# Reshaping an antibody interface against a Eubacteriales DNA-binding protein

The target is a DNA-binding protein from Eubacteriales, or possibly one domain of it. The site is a mostly helical surface where basic side chains sit beside hydrophobic ones and a short loop.

Target sequence: MAAKAKINTARDLFYFSDDIMRITGFSQSKSYKIIKQMNKELEAQGKLTFEGRVSKRYFNERLGLDVDTRQKSRA

Starting antibody Fv: VH: QVQLQQSAAELARPGASVKMSCKASGYTFTTYLMHWIKQRPGQGLEWIGYIDAFFDDVEYNQKFRDKTTLTADKSSSTAYMQLSSLTSEDSAVYYCARQLNLRSPLDYWGQGTLVTVSA VL: QAVVTQESALTTSPGETVTLTCRSSTGAITDDSAPNWVQEKPDHLFTGLIGGTNKRAPGVPARFSGSLIGDKAALTITGAQTEDEAIYFCALLLRGSFVFGGGTKLTVL

Backbone model:
């Protein structure tokens, strides 16, 4: 198994299901459904997507969230 | 600008059903969950459930699962709640309230729909 | 099953800081419980103030803040105003369901 350029480099740009659960309070199942739906929308725009995670910018814009993408550093 | 307009008061007999509405305006209807909350006279609030109109899924408080049906019509931006097999315990004011997600405020509420069940 | 408990009544004065609390019978309240605070004014006028512990709804005055204090959720009004006289409900997300407390009647004299 050859590891691609690492998800850590992209982590600041993507939410994973656990992130969406934490932000929204939704179940893991619903969080995956949200990721899949948003990536389907991005792919229809010709954008590159990755399974199991979604662009933070797109997620925040799509749901009308005014969420600081640095929220992990919560004061 | 955001407004949740609920349907008029209902007077019903035991055993009947009623269906009330909550018409949303001033925002994108499918972006928010729509909750329903019950308040009996002199009582606190009871959460009934919510509908997510984007995914067409519903979550119910188990107490209300056999009593209530939540639906939505995206084209009219309207959420509905049907109460079945009415009893005097169903006499209350019922509110709709929106929420972006479960970790957000229930920021806007409708004015309430009074349901009175009497023999 | 789960019971959410609030003070039944509190009295404060204009300009004072007052803290309302919310407790769960199932244990300590954490951010996972997504505490929500709702204000009821006369004639069933409901307004959401806080969700997700501390996220203020748009248009809610900055004097309202939410937090966790010990095992409880808290709503603090810093510099209470006479128009803040109302009933305040908390709601907690417990096992996938919201459970409302009994409400706190706040009197501002």
């Amino acid at each position: 198994m050859a590891a691609k350029a690492k998800i850590n480099t992209a982590r600041d740009l993507f939410y994973f299901s656990d992130d969406i659960m934490r932000i929204t309070g939704f179940s893991q199942s619903k969080s995956y459904k949200i990721i899949k739906q948003m990536n389907k929308e991005l792919e229809a725009q010709g954008k590159l997507t990755f399974e199991g995670r979604v662009s933070k910018r797109y997620f925040n814009e799509r749901l009308g969230l005014d969420v600081d993408t640095r929220q992990k550093s919560r004061a | 600008q955001v407004q949740l307009q609920q349907s008029a008061a209902e007077l019903a007999r035991p055993g009947a059903s009623v269906k009330m509405s909550c018409k949303a305006s001033g925002y994108t209807f499918t972006t928010y969950l729509m909750h329903w909350i019950k308040q009996r006279p002199g009582q606190g609030l009871e959460w009934i459930g919510y509908i997510d109109a984007f995914f067409d899924d519903v979550e119910y408080n188990q107490k209300f699962r056999d009593k209530t049906t939540l639906t939505a019509d995206k084209s009219s931006s309207t959420a509905y709640m049907q109460l079945s097999s009415l009893t005097s315990e169903d006499s209350a004011v019922y509110y709709c309230a929106r929420q972006l997600n479960l970790r957000s405020p229930l920021d806007y509420w409708g004015q309430g729909t009074l349901v009175t069940v009497s023999a | 099953q789960a019971v959410v408990t609030q003070e039944s009544a509190l009295t404060t004065s204009p300009g004072e800081t007052v803290t309302l609390t919310c407790r769960s019978s199932t244990g300590a309240i954490t951010d996972d419980s997504a505490p929500n605070w709702v204000q009821e004014k006369p004639d069933h006028l409901f307004t959401g103030l806080i969700g997700g512990t501390n996220k203020r709804a748009p248009g809610v005055p900055a004097r309202f803040s939410g937090s966790l204090i010990g095992d409880k959720a808290a709503l603090t009004i810093t510099g209470a105003q006479t128009e803040d006289e109302a009933i305040y409900f908390c709601a907690l997300l417990l096992r996938g369901s919201f459970v409302f407390g009994g409400g706190t009647k706040l009197t501002v004299l």

Numbering runs sequentially along each chain, not by an antibody convention. Every structure and change in binding described here is computed from modelled interfaces, not measured. Each trial mutates the best design so far, the parent sequence.

## Trial 1: Heavy-chain Thr31→Asp

Heavy-chain Thr31, in CDR-H1, just grazes target Leu63. Thr31→Asp leaves the antibody a far weaker predicted binder, and the parent sequence stands. The variant cannot be placed reliably on the target, so there are no contacts to explain the loss.

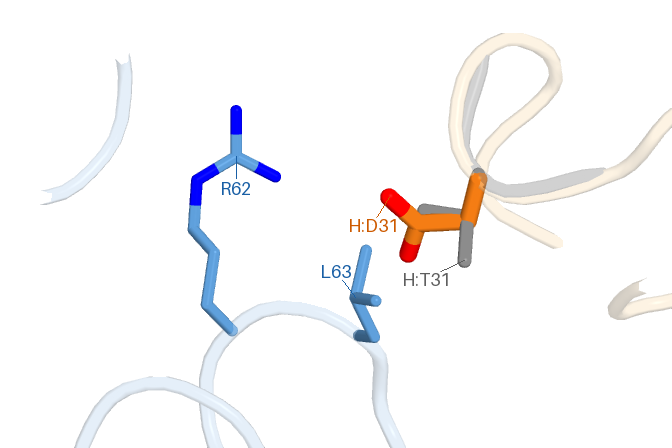
Heavy-chain Thr31→Asp is overlaid on the parent's pose, with the old side chain gray, the new one orange, and target Arg62 and Leu63 blue. In every panel, a dashed line is a polar contact in that particular model; some don't hold up in repeat predictions, and the text doesn't count them.

## Trial 2: Heavy-chain Thr31→Asp and Phe54→Arg

The same mutation now accompanies one in CDR-H2, where heavy-chain Phe54 rests against target Gln37 and Arg62. The double mutant is predicted to outbind the parent sequence, and both mutations carry forward.

Asp31 forms a salt bridge with target Arg62, although Arg54 brings a like charge near that residue and heavy-chain Leu100 loses contact with target Leu65. Arg54 apparently makes Asp31 acceptable, but the contacts do not say why, and it is not tested alone.

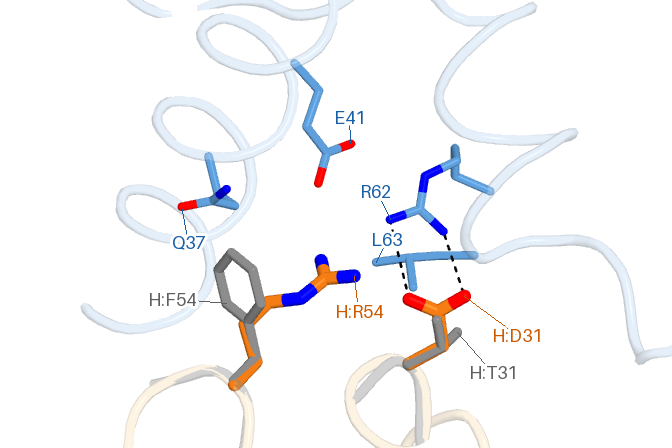
Heavy-chain Phe54→Arg and Thr31→Asp appear with target Gln37, Glu41, Arg62 and Leu63, the parent overlaid on the variant's pose.

## Trial 3: Light-chain Lys55→Gln

Light-chain Lys55, in CDR-L2, has no consistent contact with the target. The variant's predicted affinity stays about level, so the parent sequence remains. The pose shifts, but glutamine finds no steady partner either, suggesting that this charge matters little.

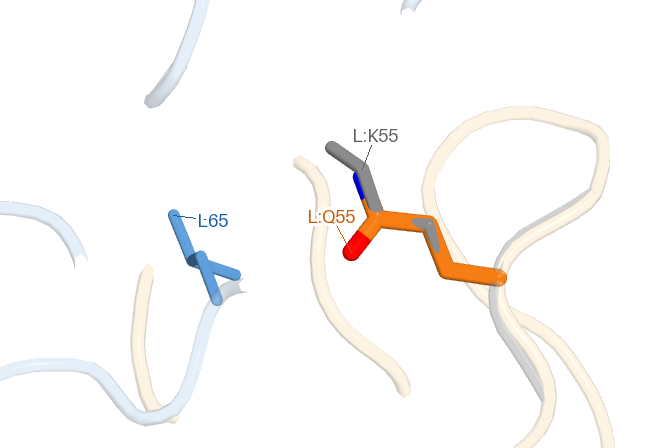
Light-chain Lys55→Gln appears with target Leu65, the parent overlaid on the variant's pose.

## Trial 4: Heavy-chain Asp52→Tyr and Arg103→Gly

Heavy-chain Asp52, in CDR-H2, forms a salt bridge with target Lys30. In CDR-H3, Arg103 hydrogen-bonds to the backbone of target Arg22, pairs backbone to backbone with Thr24, and lies against Thr24 and Gly25.

With both replaced, modelled binding deteriorates sharply, and the pair is dropped. No dependable pose emerges. Losing the salt bridge could be responsible, as could loosening the loop with glycine.

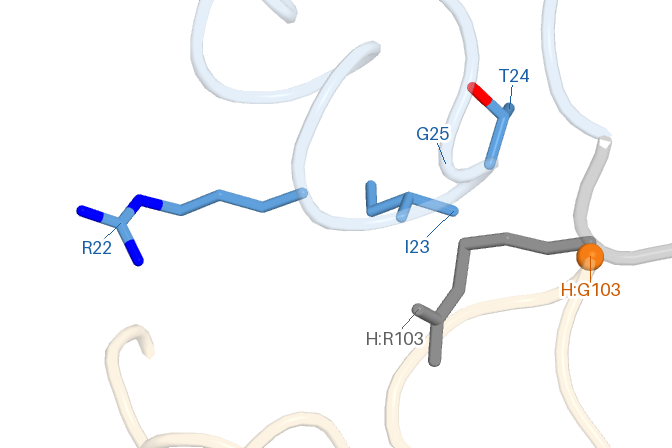
Heavy-chain Arg103→Gly is shown with target Arg22, Ile23, Thr24 and Gly25.

## Trial 5: Heavy-chain Arg103→Lys

Here heavy-chain Arg103 changes alone, keeping its charge beside target Arg22, Thr24 and Gly25. The mutation makes the antibody a stronger predicted binder and joins the parent sequence. Lysine reproduces arginine's hydrogen bonds and packing, so the contacts leave the gain unexplained. Perhaps its smaller tip fits the backbone more comfortably.

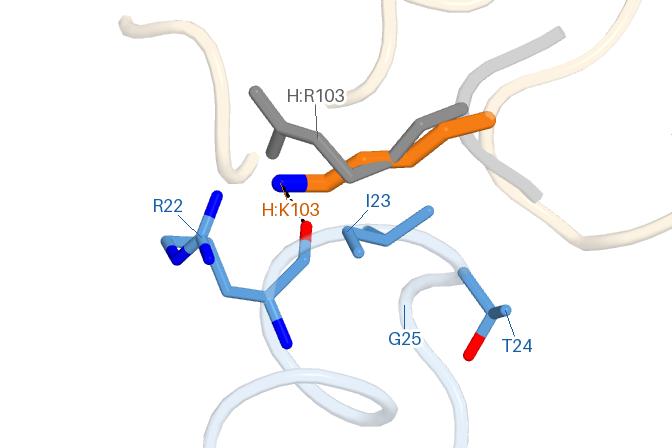
Heavy-chain Arg103→Lys is shown with target Arg22, Ile23, Thr24 and Gly25.

## Trial 6: Heavy-chain Tyr32→Phe and Arg98→Asn

Neither heavy-chain Tyr32 in CDR-H1 nor Arg98 in CDR-H3 touches the target consistently. The double mutant roughly matches the parent sequence in computed binding and is not kept. The replacements also lack steady contacts. The pose moves and heavy-chain Lys103 meets target Ile23, without evident benefit.

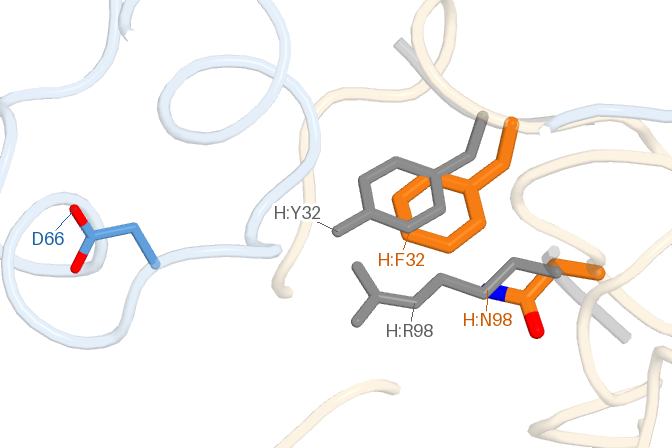
Heavy-chain Tyr32→Phe and Arg98→Asn are shown with target Asp66.

## Trial 7: Heavy-chain Asn101→Phe

Heavy-chain Asn101 is a small polar CDR-H3 residue lying against target Thr24 and Phe26. The variant's predicted affinity rises above that of the parent sequence, and Phe101 is retained.

The ring keeps both contacts and also reaches target Leu63 and Leu65. It probably helps by covering a hydrophobic patch that the shorter amide suits poorly.

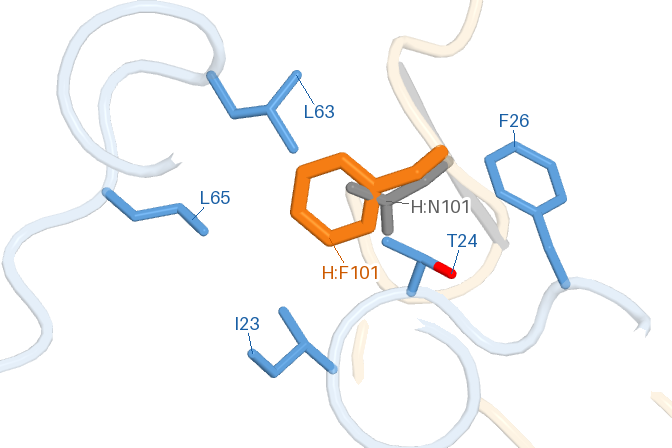
Heavy-chain Asn101→Phe is shown with target Ile23, Thr24, Phe26, Leu63 and Leu65.

## Trial 8: Heavy-chain Tyr50→His and Asp57→Ile

In CDR-H2, heavy-chain Tyr50 brushes target Phe26 and Lys30, while Asp57 forms salt bridges with target Lys30 and Lys33. With these mutations, predicted binding deteriorates, and neither is kept.

His50 has no stable contact, and Ile57 merely leans on Lys33. The missing salt bridges are the likeliest cause, though histidine may contribute.

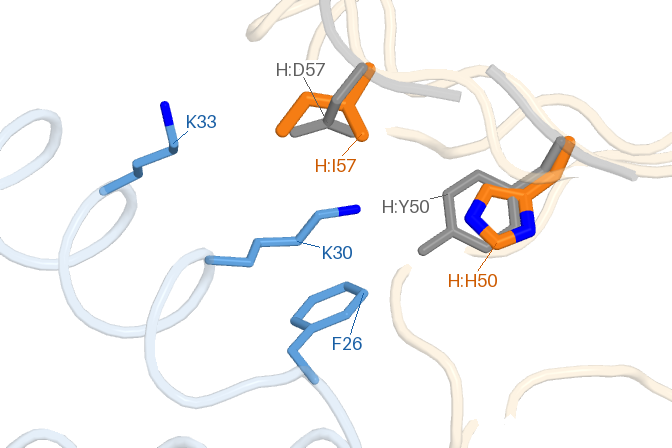
Heavy-chain Asp57→Ile and Tyr50→His are shown with target Phe26, Lys30 and Lys33.

## Trial 9: Heavy-chain Lys103→Asn

Heavy-chain Lys103 lies along target Thr24 and Gly25 and bonds to the backbone of Arg22. Asparagine leaves the antibody a weaker predicted binder, so lysine stays.

Asn103 keeps the Thr24 contacts but loses Gly25 and bonds to the backbone of Ile23 instead of Arg22. Elsewhere, heavy-chain Phe101 gains target Ile23 and Phe59, Asp31 takes over from Leu100 against target Leu63, and Arg54 is no longer close to target Arg62. These adjustments seem not to compensate for a shorter, neutral side chain.

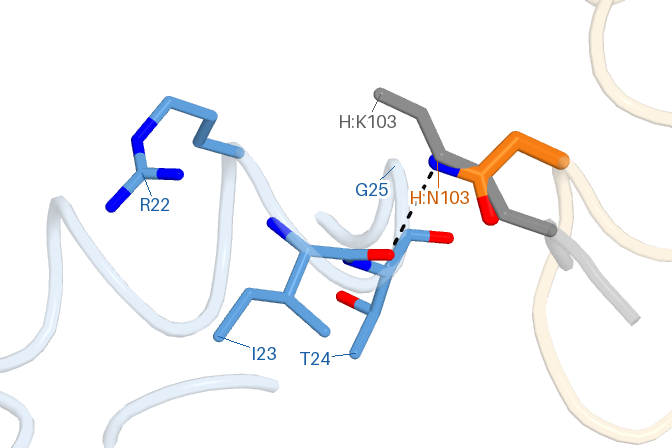
Heavy-chain Lys103→Asn is shown with target Arg22, Ile23, Thr24 and Gly25.

## Trial 10: Heavy-chain Arg54→Lys and Asp57→Glu

Heavy-chain Arg54 rests on target Gln37 near Arg62, and heavy-chain Asp57 pairs with target Lys30 and Lys33. The double mutant is expected to bind about as well as the parent sequence, which stands.

Glu57 keeps both salt bridges, while Lys54 loses Gln37 and remains near Arg62. Conserving both charges plausibly explains the tolerance.

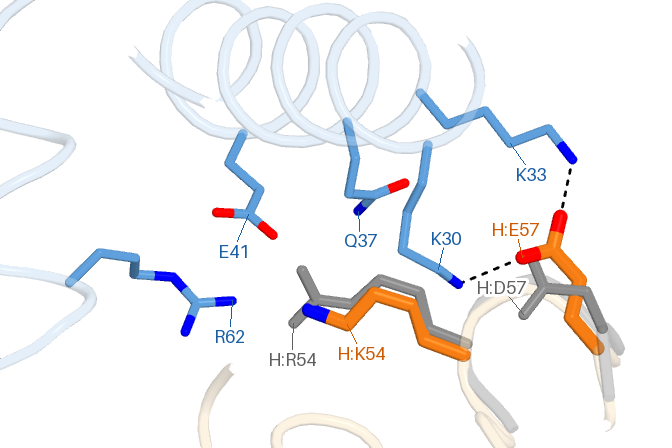
Heavy-chain Arg54→Lys and Asp57→Glu are shown with target Lys30, Lys33, Gln37, Glu41 and Arg62.

## Trial 11: Heavy-chain Asp52→Arg and Leu102→Thr

Heavy-chain Asp52 pairs with target Lys30. Leu102, in CDR-H3, shares a backbone hydrogen bond with target Thr24 and covers Gly25 and Phe26. The variant's computed affinity sinks far below that of the parent sequence, and it is discarded.

Its pose is uncertain. Arginine could repel Lys30 and threonine offers less hydrophobic surface, but their effects cannot be separated.

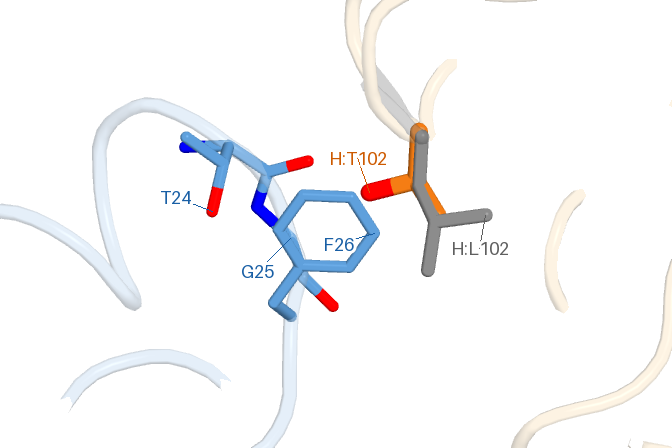
Heavy-chain Leu102→Thr is overlaid on the parent's pose with target Thr24, Gly25 and Phe26.

## Trial 12: Heavy-chain Asp52→Glu and Leu102→Ser

This time the heavy-chain acid facing target Lys30 lengthens, and the leucine over target Gly25 and Phe26 becomes small and polar. Predicted binding deteriorates severely, and the parent sequence is unchanged.

Glu52 keeps the salt bridge, and heavy-chain Arg54 gains one with target Glu41. Ser102 retains the backbone bond and Gly25 but loses Phe26. That points to lost hydrophobic packing, although the longer acid may also fit poorly.

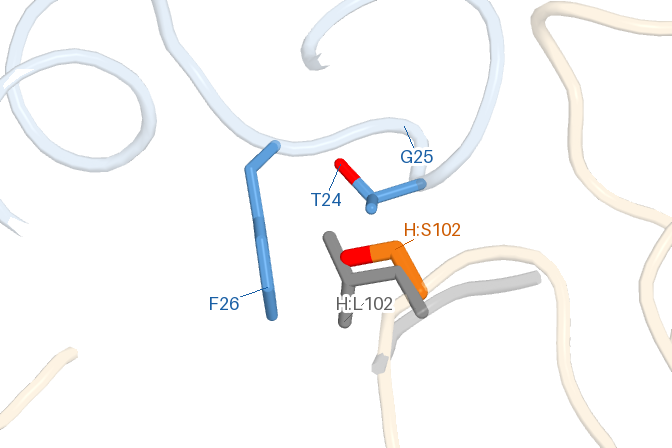
Heavy-chain Leu102→Ser is shown with target Thr24, Gly25 and Phe26.

## Trial 13: Heavy-chain Asp57→Glu

Heavy-chain Asp57, the partner of target Lys30 and Lys33, now lengthens on its own. The mutation leaves an about equally good predicted binder and is not adopted. Both salt bridges persist, probably because the flexible lysines accommodate either acid.

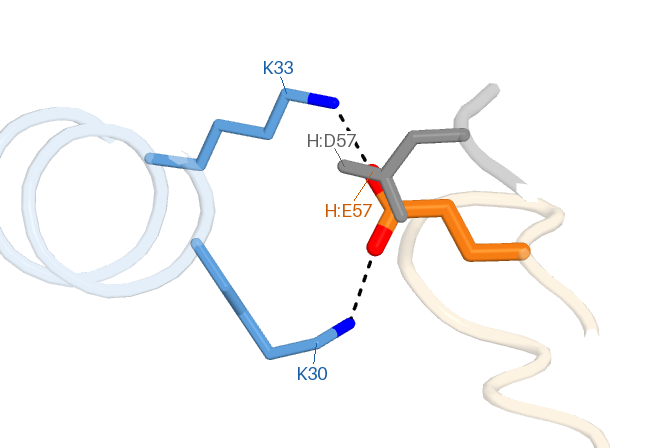
Heavy-chain Asp57→Glu is shown with target Lys30 and Lys33.

## Trial 14: Heavy-chain Lys103→Leu

This mutation removes the amine from heavy-chain Lys103, which contacts target Arg22, Thr24 and Gly25. The variant underperforms the parent sequence in modelled binding and is set aside.

Leucine preserves the Thr24 and Gly25 contacts, and heavy-chain Phe101 gains target Ile23, but the hydrogen bond to Arg22 disappears. As with asparagine, the cost probably lies in losing that bond or the positive charge.

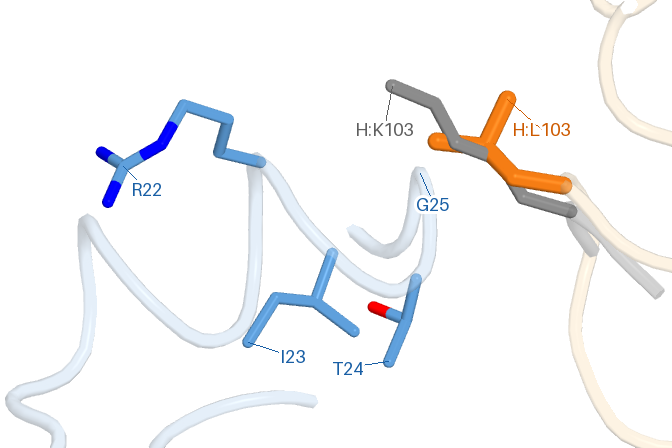
Heavy-chain Lys103→Leu is shown with target Arg22, Ile23, Thr24 and Gly25.

## Trial 15: Heavy-chain Phe55→Tyr and Lys103→Arg

Heavy-chain Phe55, in CDR-H2, sits against target Lys33, Ile34 and Gln37, while heavy-chain Lys103 engages target Arg22, Thr24 and Gly25. The variant's predicted affinity falls far below that of the parent sequence, and both mutations are dropped.

Tyr55 loses Ile34, Arg103 keeps lysine's contacts, and heavy-chain Arg54 gains a salt bridge with target Glu41. Reversing trial 5 probably costs something, and tyrosine's hydroxyl may be unwelcome near the nonpolar Ile34.

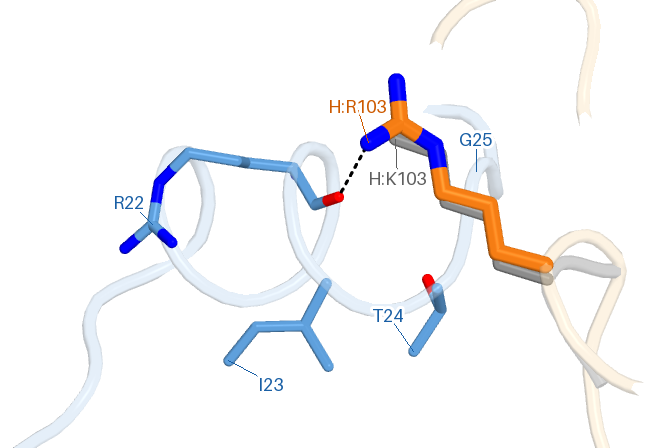
Heavy-chain Lys103→Arg is shown with target Arg22, Ile23, Thr24 and Gly25.

## Trial 16: Heavy-chain Asp31→Thr and Asp52→Arg

Heavy-chain Asp31 and Asp52 form salt bridges with target Arg62 and Lys30, respectively. With both replaced, computed binding deteriorates steeply, so the aspartates stay. There is no trustworthy pose to inspect, but removing two acids and adding a base plausibly works against this positively charged surface.

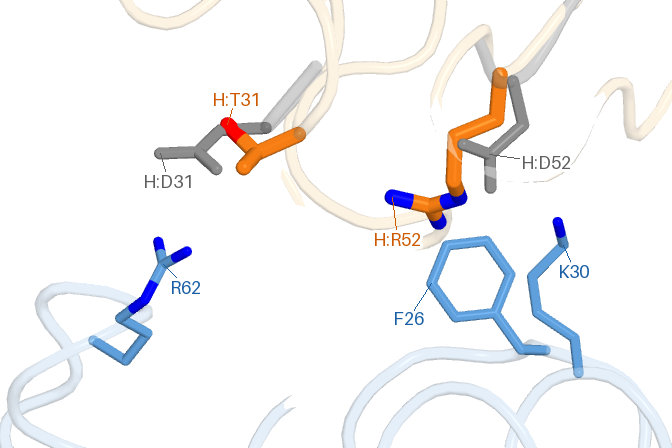
Heavy-chain Asp52→Arg and Asp31→Thr are overlaid on the parent's pose with target Phe26, Lys30 and Arg62.

## Trial 17: Heavy-chain Phe55→Met

A flexible side chain replaces the heavy-chain Phe55 ring on target Lys33, Ile34 and Gln37. This leaves a weaker predicted binder, and phenylalanine stays. Methionine touches the same residues, so the contacts alone do not explain the loss. A flat, rigid ring may simply fit this helix better.

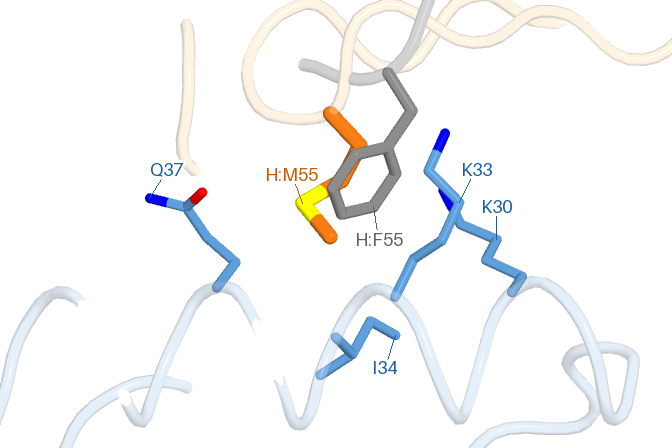
Heavy-chain Phe55→Met is shown with target Lys30, Lys33, Ile34 and Gln37.

## The resulting design

The best design comes from trial 7 and carries heavy-chain Thr31→Asp, Phe54→Arg, Asn101→Phe and Arg103→Lys. It is predicted to bind far better than the starting antibody, with a confidently modelled interface.

Final sequence: VH: QVQLQQSAAELARPGASVKMSCKASGYTFTDYLMHWIKQRPGQGLEWIGYIDARFDDVEYNQKFRDKTTLTADKSSSTAYMQLSSLTSEDSAVYYCARQLFLKSPLDYWGQGTLVTVSA VL: QAVVTQESALTTSPGETVTLTCRSSTGAITDDSAPNWVQEKPDHLFTGLIGGTNKRAPGVPARFSGSLIGDKAALTITGAQTEDEAIYFCALLLRGSFVFGGGTKLTVL

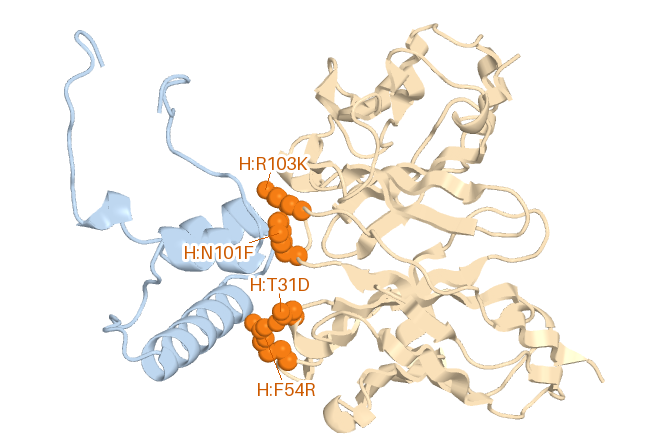
The whole final complex shows the target in pale blue, the binder in pale orange, and side chains that differ from the start as orange spheres.

## What this target wants from a binder

The predictions favor an interface carried by the heavy chain, with CDR-H3 positions 102 and 103 pairing with the backbone of target Thr24. At 103 they prefer a long, basic side chain that reaches the backbone of target Arg22, with lysine ahead of arginine.

They also favor hydrophobic cover. Heavy-chain Phe101 spans target Phe26, Leu63 and Leu65, supported by heavy-chain Leu33, Leu100 and Leu102, while heavy-chain Phe55 suits the helix around target Ile34.

Acids at heavy-chain 31, 52 and 57 meet the target's Arg62, Lys30 and Lys33. Either acid serves at 57. Aspartate is the safest choice at 52, though it is never changed alone, and Asp31 is favored only alongside a basic residue in place of heavy-chain Phe54.

On the heavy chain, the predictions argue against asparagine or leucine at 103 and methionine at 55. Less directly, because the evidence comes from paired mutations, they discourage tyrosine at 55, small polar residues at 102, and neutralizing or reversing the acids that face the target.